Fitting a minibinder to an acidic helical surface

How does a small protein grip a surface where acidic side chains lie among exposed hydrophobic ones? Covering a leucine or isoleucine is usually favorable, but covering a carboxylate strips away its water and calls for a polar partner in return. This site on a ClbS/DfsB family four-helix bundle protein poses that problem to a 75-residue minibinder. All structures and binding effects described here are computed predictions, not measurements.

Target sequence: MTLDEILQDIQALEEDLNSYERKYGVLSETFYESYLNGEEPAEEAWVLDWNDWAGTYEIWLERHKQYQELISTFKKQAPLSELIRRTAYRESISFSA

Starting binder: SREEIIERIEELVEESDDPEDRYRVREHVERFGRRQSSAENNPIFEEFLRRVLQRYPKYLERKRERERERKRRRQ

This is the structural model for those sequences.
């Protein structure tokens, strides 16, 4: 994935996560930690929402990991200021692993 | 293994007497699947599917138990 594609995905995922956070009144990290420990929704109607919320947060974590790996790889070859210059001028950034 | 999990979800869905529950689960799985690449190594989608199998039957059973309890109280 390119840097632009990763950032677009992160932004779309955050819109979904923000909607759940507003609906259920806690931040996604707080929800997710309890959900992994086996917490079940008090309302039956929330079961599919919470399943989607947890899965969406896991994708968000994976995209952040991909972002960090791309940044780390770029920084082995050039300073971050050069990356920012290239992205500000809409140059495509991607690396083979 | 993904295909096996999907087959078990379809079996679960077909056991429901409520067609709205069947539609909701299918739509739920399809919508999440559209977010995912079709890559062979997609453990997030597999875990999402496993959680449907694990948690949705419990929800249905609790819903049925409350309906039975309400019915007994009215008698």
């Amino acid at each position: 994935m390119t840097l632009d594609e990763i950032l677009q995905d992160i932004q779309a995922l955050e819109e979904d996560l923000n909607s759940y956070e507003r609906k259920y009144g806690v931040l996604s990290e707080t929800f997710y930690e309890s959900y992994l420990n086996g917490e079940e929704p008090a309302e039956e109607a929330w079961v599919l929402d919470w399943n989607d919320w947890a899965g969406t947060y896991e994708i968000w974590l994976e995209r952040h990991k991909q972002y960090q790996e791309l940044i780390s790889t770029f920084k082995k070859q050039a300073p971050l200021s050069e990356l920012i210059r290239r992205t500000a001028y809409r140059e495509s950034i991607s690396f083979s692993a | 293994s993904r295909e096996e999990i999907i087959e078990r979800i379809e079996e679960l869905v077909e056991e429901s007497d409520d067609p709205e529950d069947r539609y909701r689960v299918r739509e739920h799985v399809e919508r999440f699947g559209r977010r995912q690449s079709s890559a062979e190594n997609n453990p997030i989608f597999e875990e999402f599917l496993r959680r449907v199998l694990q948690r949705y039957p419990k929800y249905l059973e609790r819903k049925r138990e409350r309906e039975r309890e309400r019915k007994r109280r009215r008698q």

The binder meets the target mainly through its second and third helices. Each step mutates the parent sequence, meaning the best binder so far, and is judged against it.

What happens on changing arginine 31 to glutamate and arginine 62 to methionine? The pair is predicted to be severely damaging and is dropped. Binder Arg31 only grazes target Tyr20 and Asp52, and Arg62 target Glu40 and Glu44, yet the variant cannot be placed reliably. Removing positive charge and adding an acid beside an acidic surface is a plausible cause.

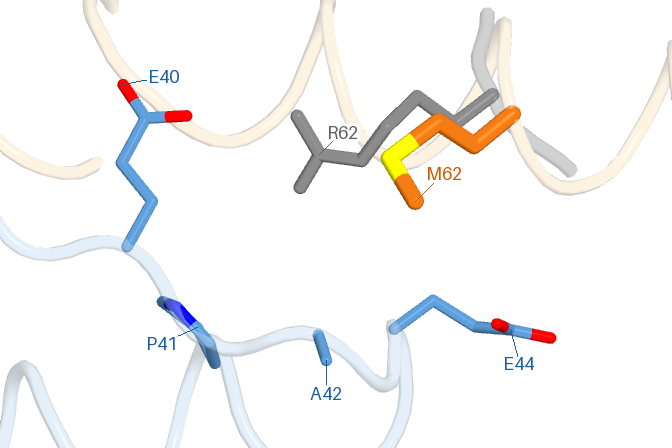
Arginine 62 to methionine near target Glu40 and Glu44, with the old side chain gray, the new one orange and target residues blue. Only one of the repeated predictions is pictured each time, with dashes for its possible hydrogen bonds; the discussion ignores those that don't recur across predictions.

What about histidine 28 to isoleucine with arginine 51 to lysine? This variant is predicted to bind far worse. In the parent sequence, which stays, His28 hydrogen-bonds to target Asn51, while Arg51 lies against target Tyr35 and forms a salt bridge with target Glu58. No dependable complex emerges, and either mutation could be responsible.

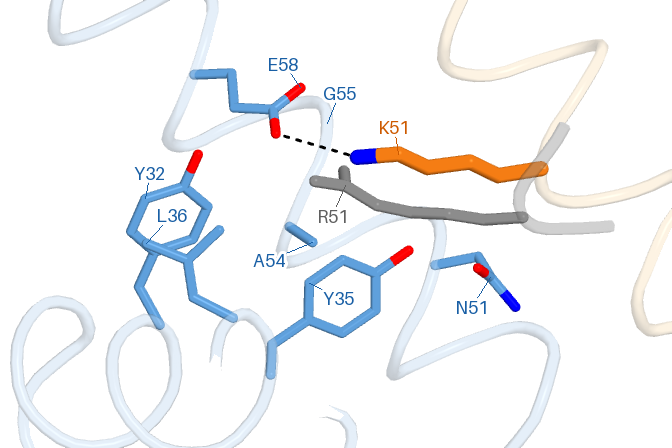
Arginine 51 to lysine near target Tyr35, Asn51 and Glu58.

How does histidine 28 to methionine fare? It is predicted to impair binding and is not kept. The histidine touches target Leu48, Asn51 and Asp52, whereas methionine retains only Asp52. Binder Phe48 also loses its backbone hydrogen bond to target Asn51, and Arg35 its links to target Asp52 and Thr56. These polar losses may outweigh a new salt bridge from binder Arg24 to target Asp49.

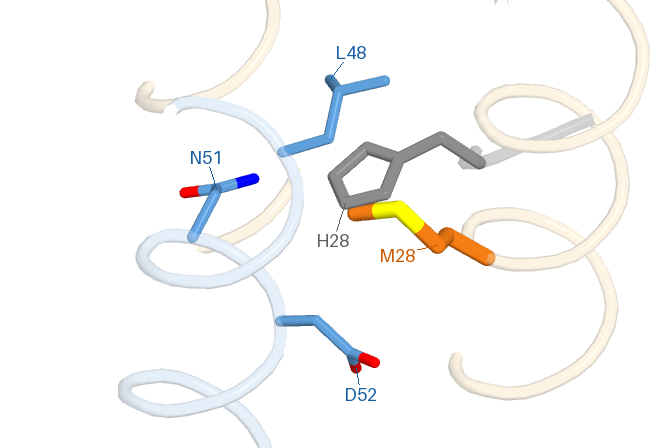
Histidine 28 to methionine beside target Leu48, Asn51 and Asp52.

What follows from phenylalanine 32 to leucine and arginine 35 to tyrosine? The step is predicted to be advantageous, and both mutations enter the parent sequence. Leu32 keeps the contacts with target Gly55 and Ile59 and adds Thr56. Position 35 gives up salt bridges to target Asp16 and Asp52, instead laying its ring against target Asp9, Leu13 and Ile59, with a backbone hydrogen bond to Arg63. Binder Arg31 now pairs with the two vacated acids. Better hydrophobic coverage may explain the gain, though neither mutation is tested alone.

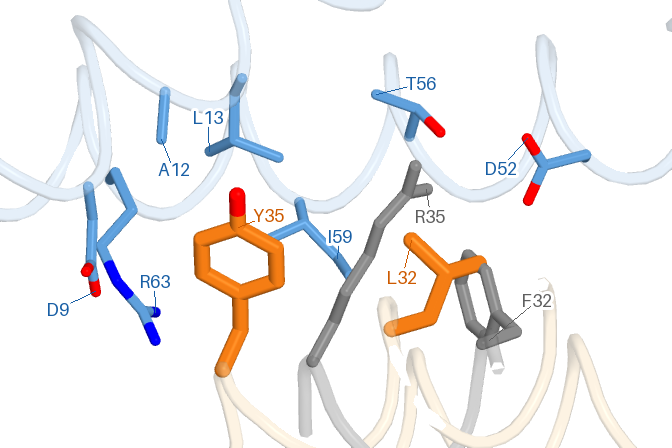
Arginine 35 to tyrosine and phenylalanine 32 to leucine near target Asp9, Leu13, Thr56 and Ile59.

What if a step changes histidine 28 to methionine, tyrosine 35 to phenylalanine and tyrosine 59 to leucine? Binding is predicted to be greatly impaired, so the parent sequence stands. The binder shifts on the target. Its residue 35 leaves target Asp9, Leu13 and Arg63, touching just Ile59 and Glu62, and its Arg31 loses the salt bridge to target Asp16. That displacement may be the cost.

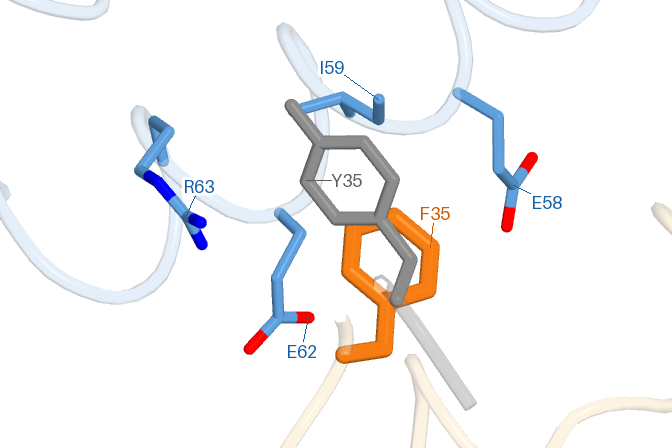
Tyrosine 35 to phenylalanine near target Ile59 and Glu62, with the old binder laid onto the new pose.

How do leucine 32 to valine and arginine 55 to lysine affect the design? They are predicted to be highly damaging and are discarded, with no credible binding arrangement found. Binder Leu32 spans target Gly55, Thr56 and Ile59, which the shorter valine may fail to reach. Arg55 has only glancing contacts, but its replacement could also contribute.

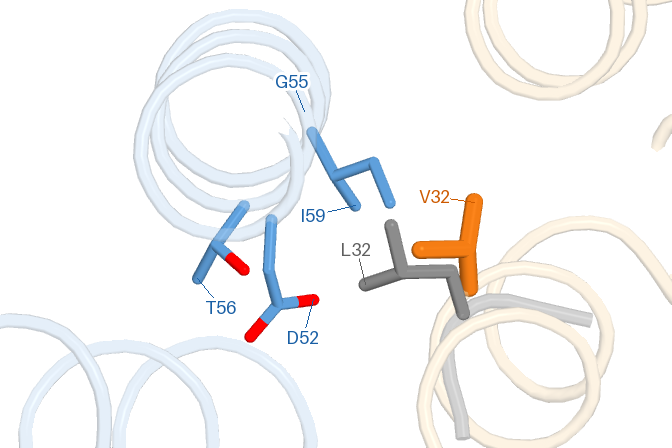
Leucine 32 to valine beside target Gly55, Thr56 and Ile59.

What comes of arginine 24 to methionine, histidine 28 to valine and arginine 31 to asparagine? The variant is predicted to bind much worse and is set aside, its placement uncertain. In the parent sequence, Arg24 pairs with target Asp49, Arg31 with target Asp16 and Asp52, and His28 rests on target Leu48 and Asp52. Neutral replacements cannot form those salt bridges, which probably matters.

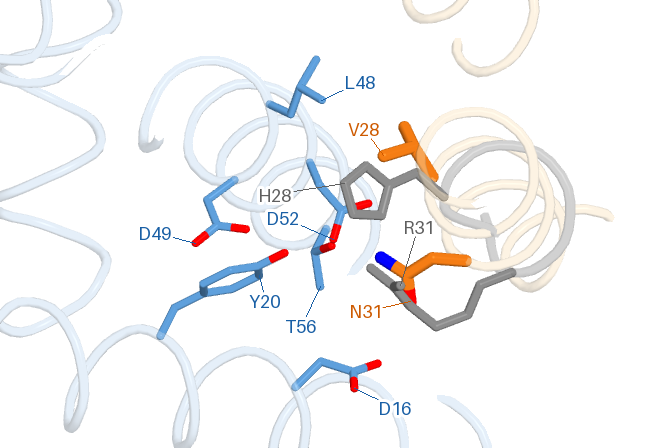
Arginine 31 to asparagine and histidine 28 to valine near target Asp16, Leu48 and Asp52, with the variant laid onto the earlier pose.

And phenylalanine 48 to threonine, arginine 51 to isoleucine and arginine 55 to valine? Together they are predicted to impair binding severely, and none is kept. Binder Phe48 covers target Asn51, and Arg51 engages target Tyr35 and Glu58. The variant yields no trustworthy complex, but lost reach and charge, or three beta-branched residues straining one helix, could explain the result.

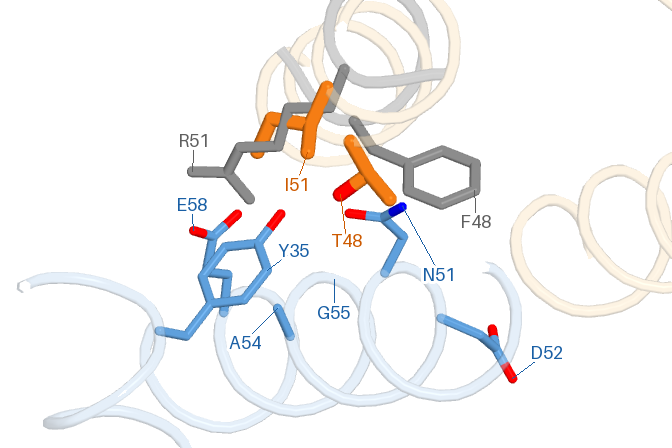
Arginine 51 to isoleucine and phenylalanine 48 to threonine near target Tyr35, Asn51 and Glu58.

What is the effect of arginine 24 to glutamine with asparagine 41 to serine? The step is predicted to be very damaging and is rejected. Gln24 loses the salt bridge to target Asp49 and only brushes target Leu48. Binder residue 41, in a loop, has no lasting target contact in either form, so position 24 is the likelier cause, although an effect on the loop remains possible.

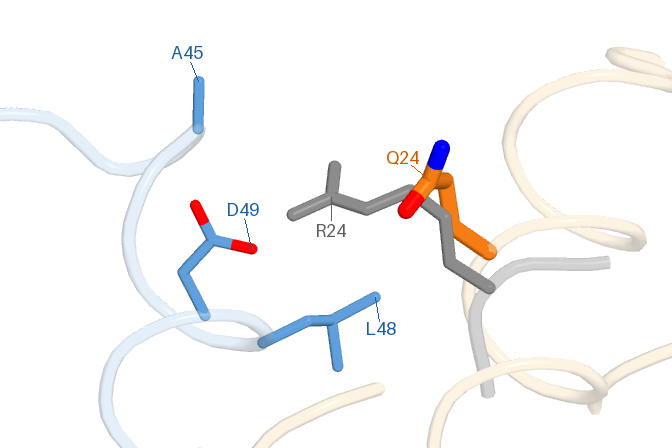
Arginine 24 to glutamine beside target Leu48 and Asp49.

How does the binder respond to tyrosine 35 to histidine, phenylalanine 48 to tyrosine and arginine 66 to lysine? It is predicted to bind far worse, and the parent sequence remains. His35 keeps the tyrosine's partners and adds a hydrogen bond to target Asp9, Tyr48 still meets target Asn51, and Lys66 still pairs with target Glu44. The contacts do not explain this loss.

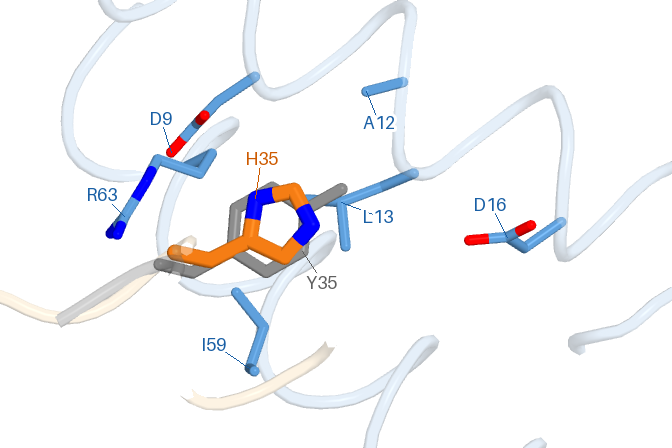
Tyrosine 35 to histidine among target Asp9, Leu13, Ile59 and Arg63.

What about histidine 28 to methionine, arginine 55 to aspartate and tyrosine 59 to leucine? This combination is predicted to improve binding, and all three carry forward. Asp55 replaces a loosely engaged arginine and hydrogen-bonds to target Asn51, which binder Val52 now also touches. Met28 retains target Leu48 and Asp52, while Leu59 retains target Glu44 and Leu48 but loses Val47. Met28 and Leu59 fare badly alongside Phe35 on this same parent, so context matters, and Asp55 may supply a polar link to target Asn51 that methionine does not make.

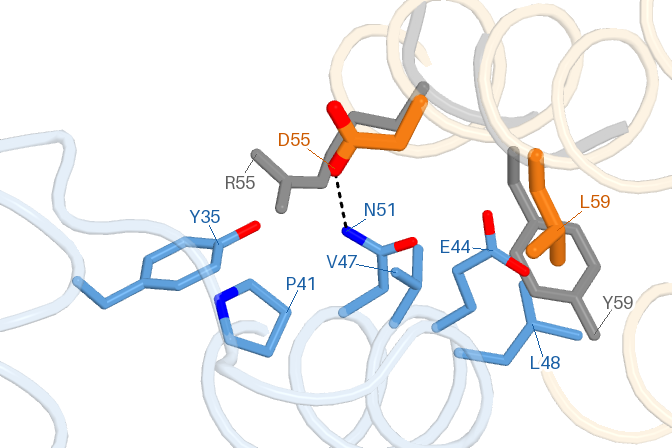
Tyrosine 59 to leucine and arginine 55 to aspartate near target Glu44, Leu48 and Asn51.

Where do arginine 24 to glutamine, tyrosine 35 to phenylalanine and phenylalanine 48 to isoleucine lead? They are predicted to be strongly damaging and are dropped. Gln24 hydrogen-bonds to target Asp49, but the arginine's salt bridges to Asp49 and Asp52 and its hydrogen bond to target Tyr20 vanish. Residue 48 moves from target Asn51 to Gly55 and Ile59, while Phe35 keeps the tyrosine's contacts. Suspicion therefore falls on binder positions 24 and 48.

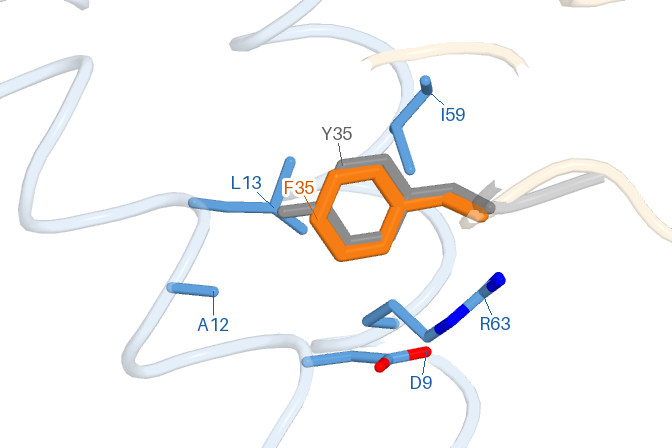
Tyrosine 35 to phenylalanine near target Asp9, Ala12, Leu13 and Ile59.

What does tyrosine 56 to phenylalanine do? It is predicted to be advantageous and joins the parent sequence. Either ring merely skims target Leu48, and binder Arg62 loses a salt bridge to target Glu40, so the contacts leave the gain unexplained. Removing the hydroxyl might suit the binder's own packing.

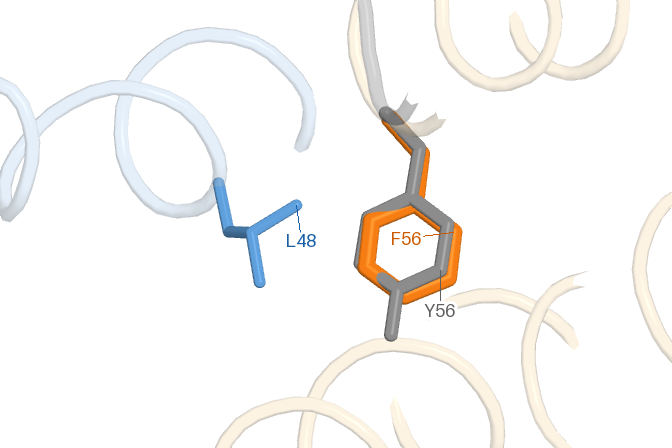
Tyrosine 56 to phenylalanine beside target Leu48.

How does leucine 60 to valine compare? It is predicted to be tolerated, with no clear gain, and is not adopted. Neither side chain makes sustained contact with the target, which fits the lack of change.

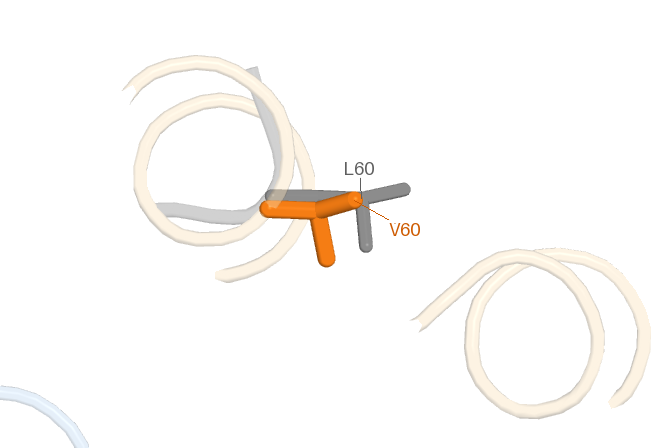
Leucine 60 to valine, with no target residue close enough to draw.

What happens with glutamate 27 to alanine and glutamate 40 to arginine? Predicted binding is about the same, so the parent sequence stays. Neither binder position engages the target steadily, before or after. Binder Arg31 regains close contact with target Asp16 and a hydrogen bond to Thr56, without evident benefit.

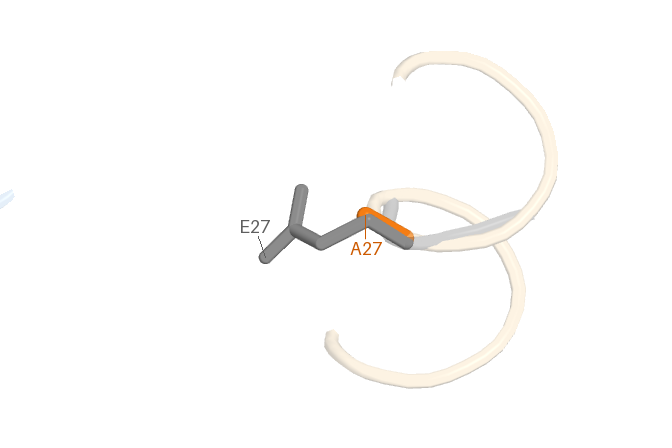
Glutamate 27 to alanine, with no target residue near enough to show.

What results from methionine 28 to histidine, tyrosine 35 to aspartate and arginine 51 to asparagine? The step is predicted to impair binding sharply and is discarded, with no convincing placement on the target. Aspartate would bring negative charge near target Asp9 and uncover Leu13 and Ile59, while asparagine cannot keep the salt bridge to target Glu58. Methionine's fit against target Leu48 and Asp52 is also at stake, so the blame cannot be divided.

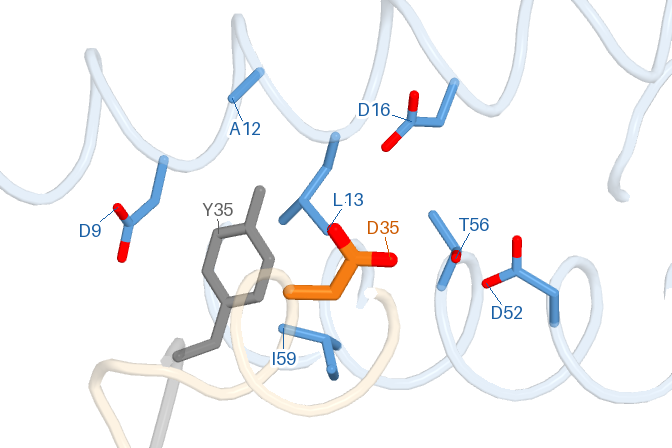
Tyrosine 35 to aspartate near target Asp9, Leu13 and Ile59, with the variant laid onto the earlier pose.

And glutamate 40 to arginine on its own? The mutation is predicted to be tolerated but offers no advantage, and it is not kept. This binder loop position has no stable target contact with either charge, suggesting that positive charge does little without an acidic partner in reach.

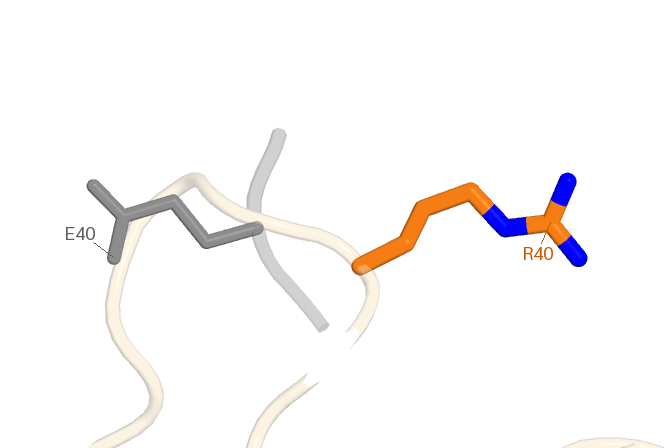
Glutamate 40 to arginine, with the old binder laid onto the new pose and no target residue close enough to draw.

What does tyrosine 35 to phenylalanine do alone? The variant is predicted to bind about equally well, and tyrosine stays. Phe35 keeps target Asp9, Leu13 and Ile59 and the backbone hydrogen bond to Arg63, and adds Ala12, while binder Met28 loses target Leu48. The hydroxyl thus seems dispensable here, and the earlier losses involving Phe35 probably depend on the accompanying mutations.

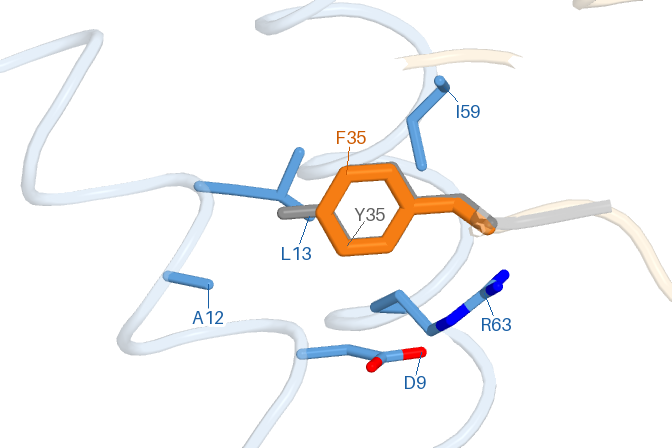
Tyrosine 35 to phenylalanine among target Asp9, Ala12, Leu13, Ile59 and Arg63.

Which design comes out best? It carries phenylalanine 32 to leucine, arginine 35 to tyrosine, histidine 28 to methionine, arginine 55 to aspartate, tyrosine 59 to leucine and tyrosine 56 to phenylalanine. It is predicted to bind far better than the start, with a confidently modelled interface.

Final binder: SREEIIERIEELVEESDDPEDRYRVREMVERLGRYQSSAENNPIFEEFLRRVLQDFPKLLERKRERERERKRRRQ

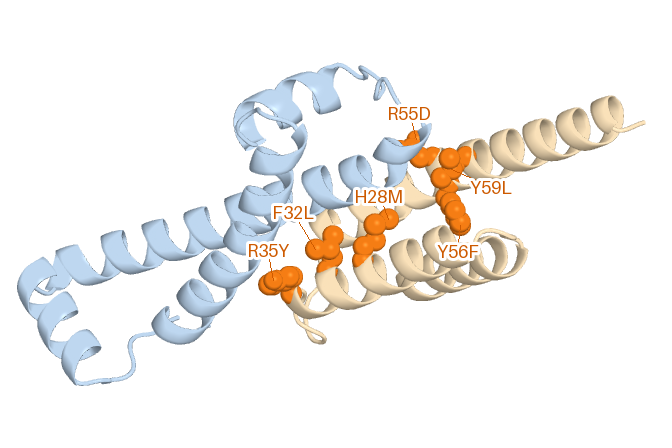
The final complex, with the target pale blue, the binder pale orange and side chains that differ from the start as orange spheres.

What, then, does this target want from a binder? The predictions favor hydrophobic contacts bordered by arginines that reach specific acids. On the binder's second helix, that means leucine at 32 and tyrosine or phenylalanine at 35 over the target patch around Leu13 and Ile59. Beside them, Arg24 pairs with target Asp49 and Asp52, and Arg31 with target Asp16 and Asp52. On the third helix, Phe48 covers target Asn51, Arg51 meets target Tyr35 and Glu58, and Arg62 and Arg66 pair with target Glu44. Phenylalanine is preferred to tyrosine at binder position 56. Met28 and Leu59 around target Leu48 are favored as a set with Asp55, which hydrogen-bonds to target Asn51.

The predictions disfavor introducing Met28 alone into the starting binder. They also disfavor combinations that replace Arg24, Arg31, Phe48 or Arg51, shorten Leu32, or put histidine or aspartate at 35, although none of those mutations is isolated. Extra positive charge away from the interface brings no predicted benefit.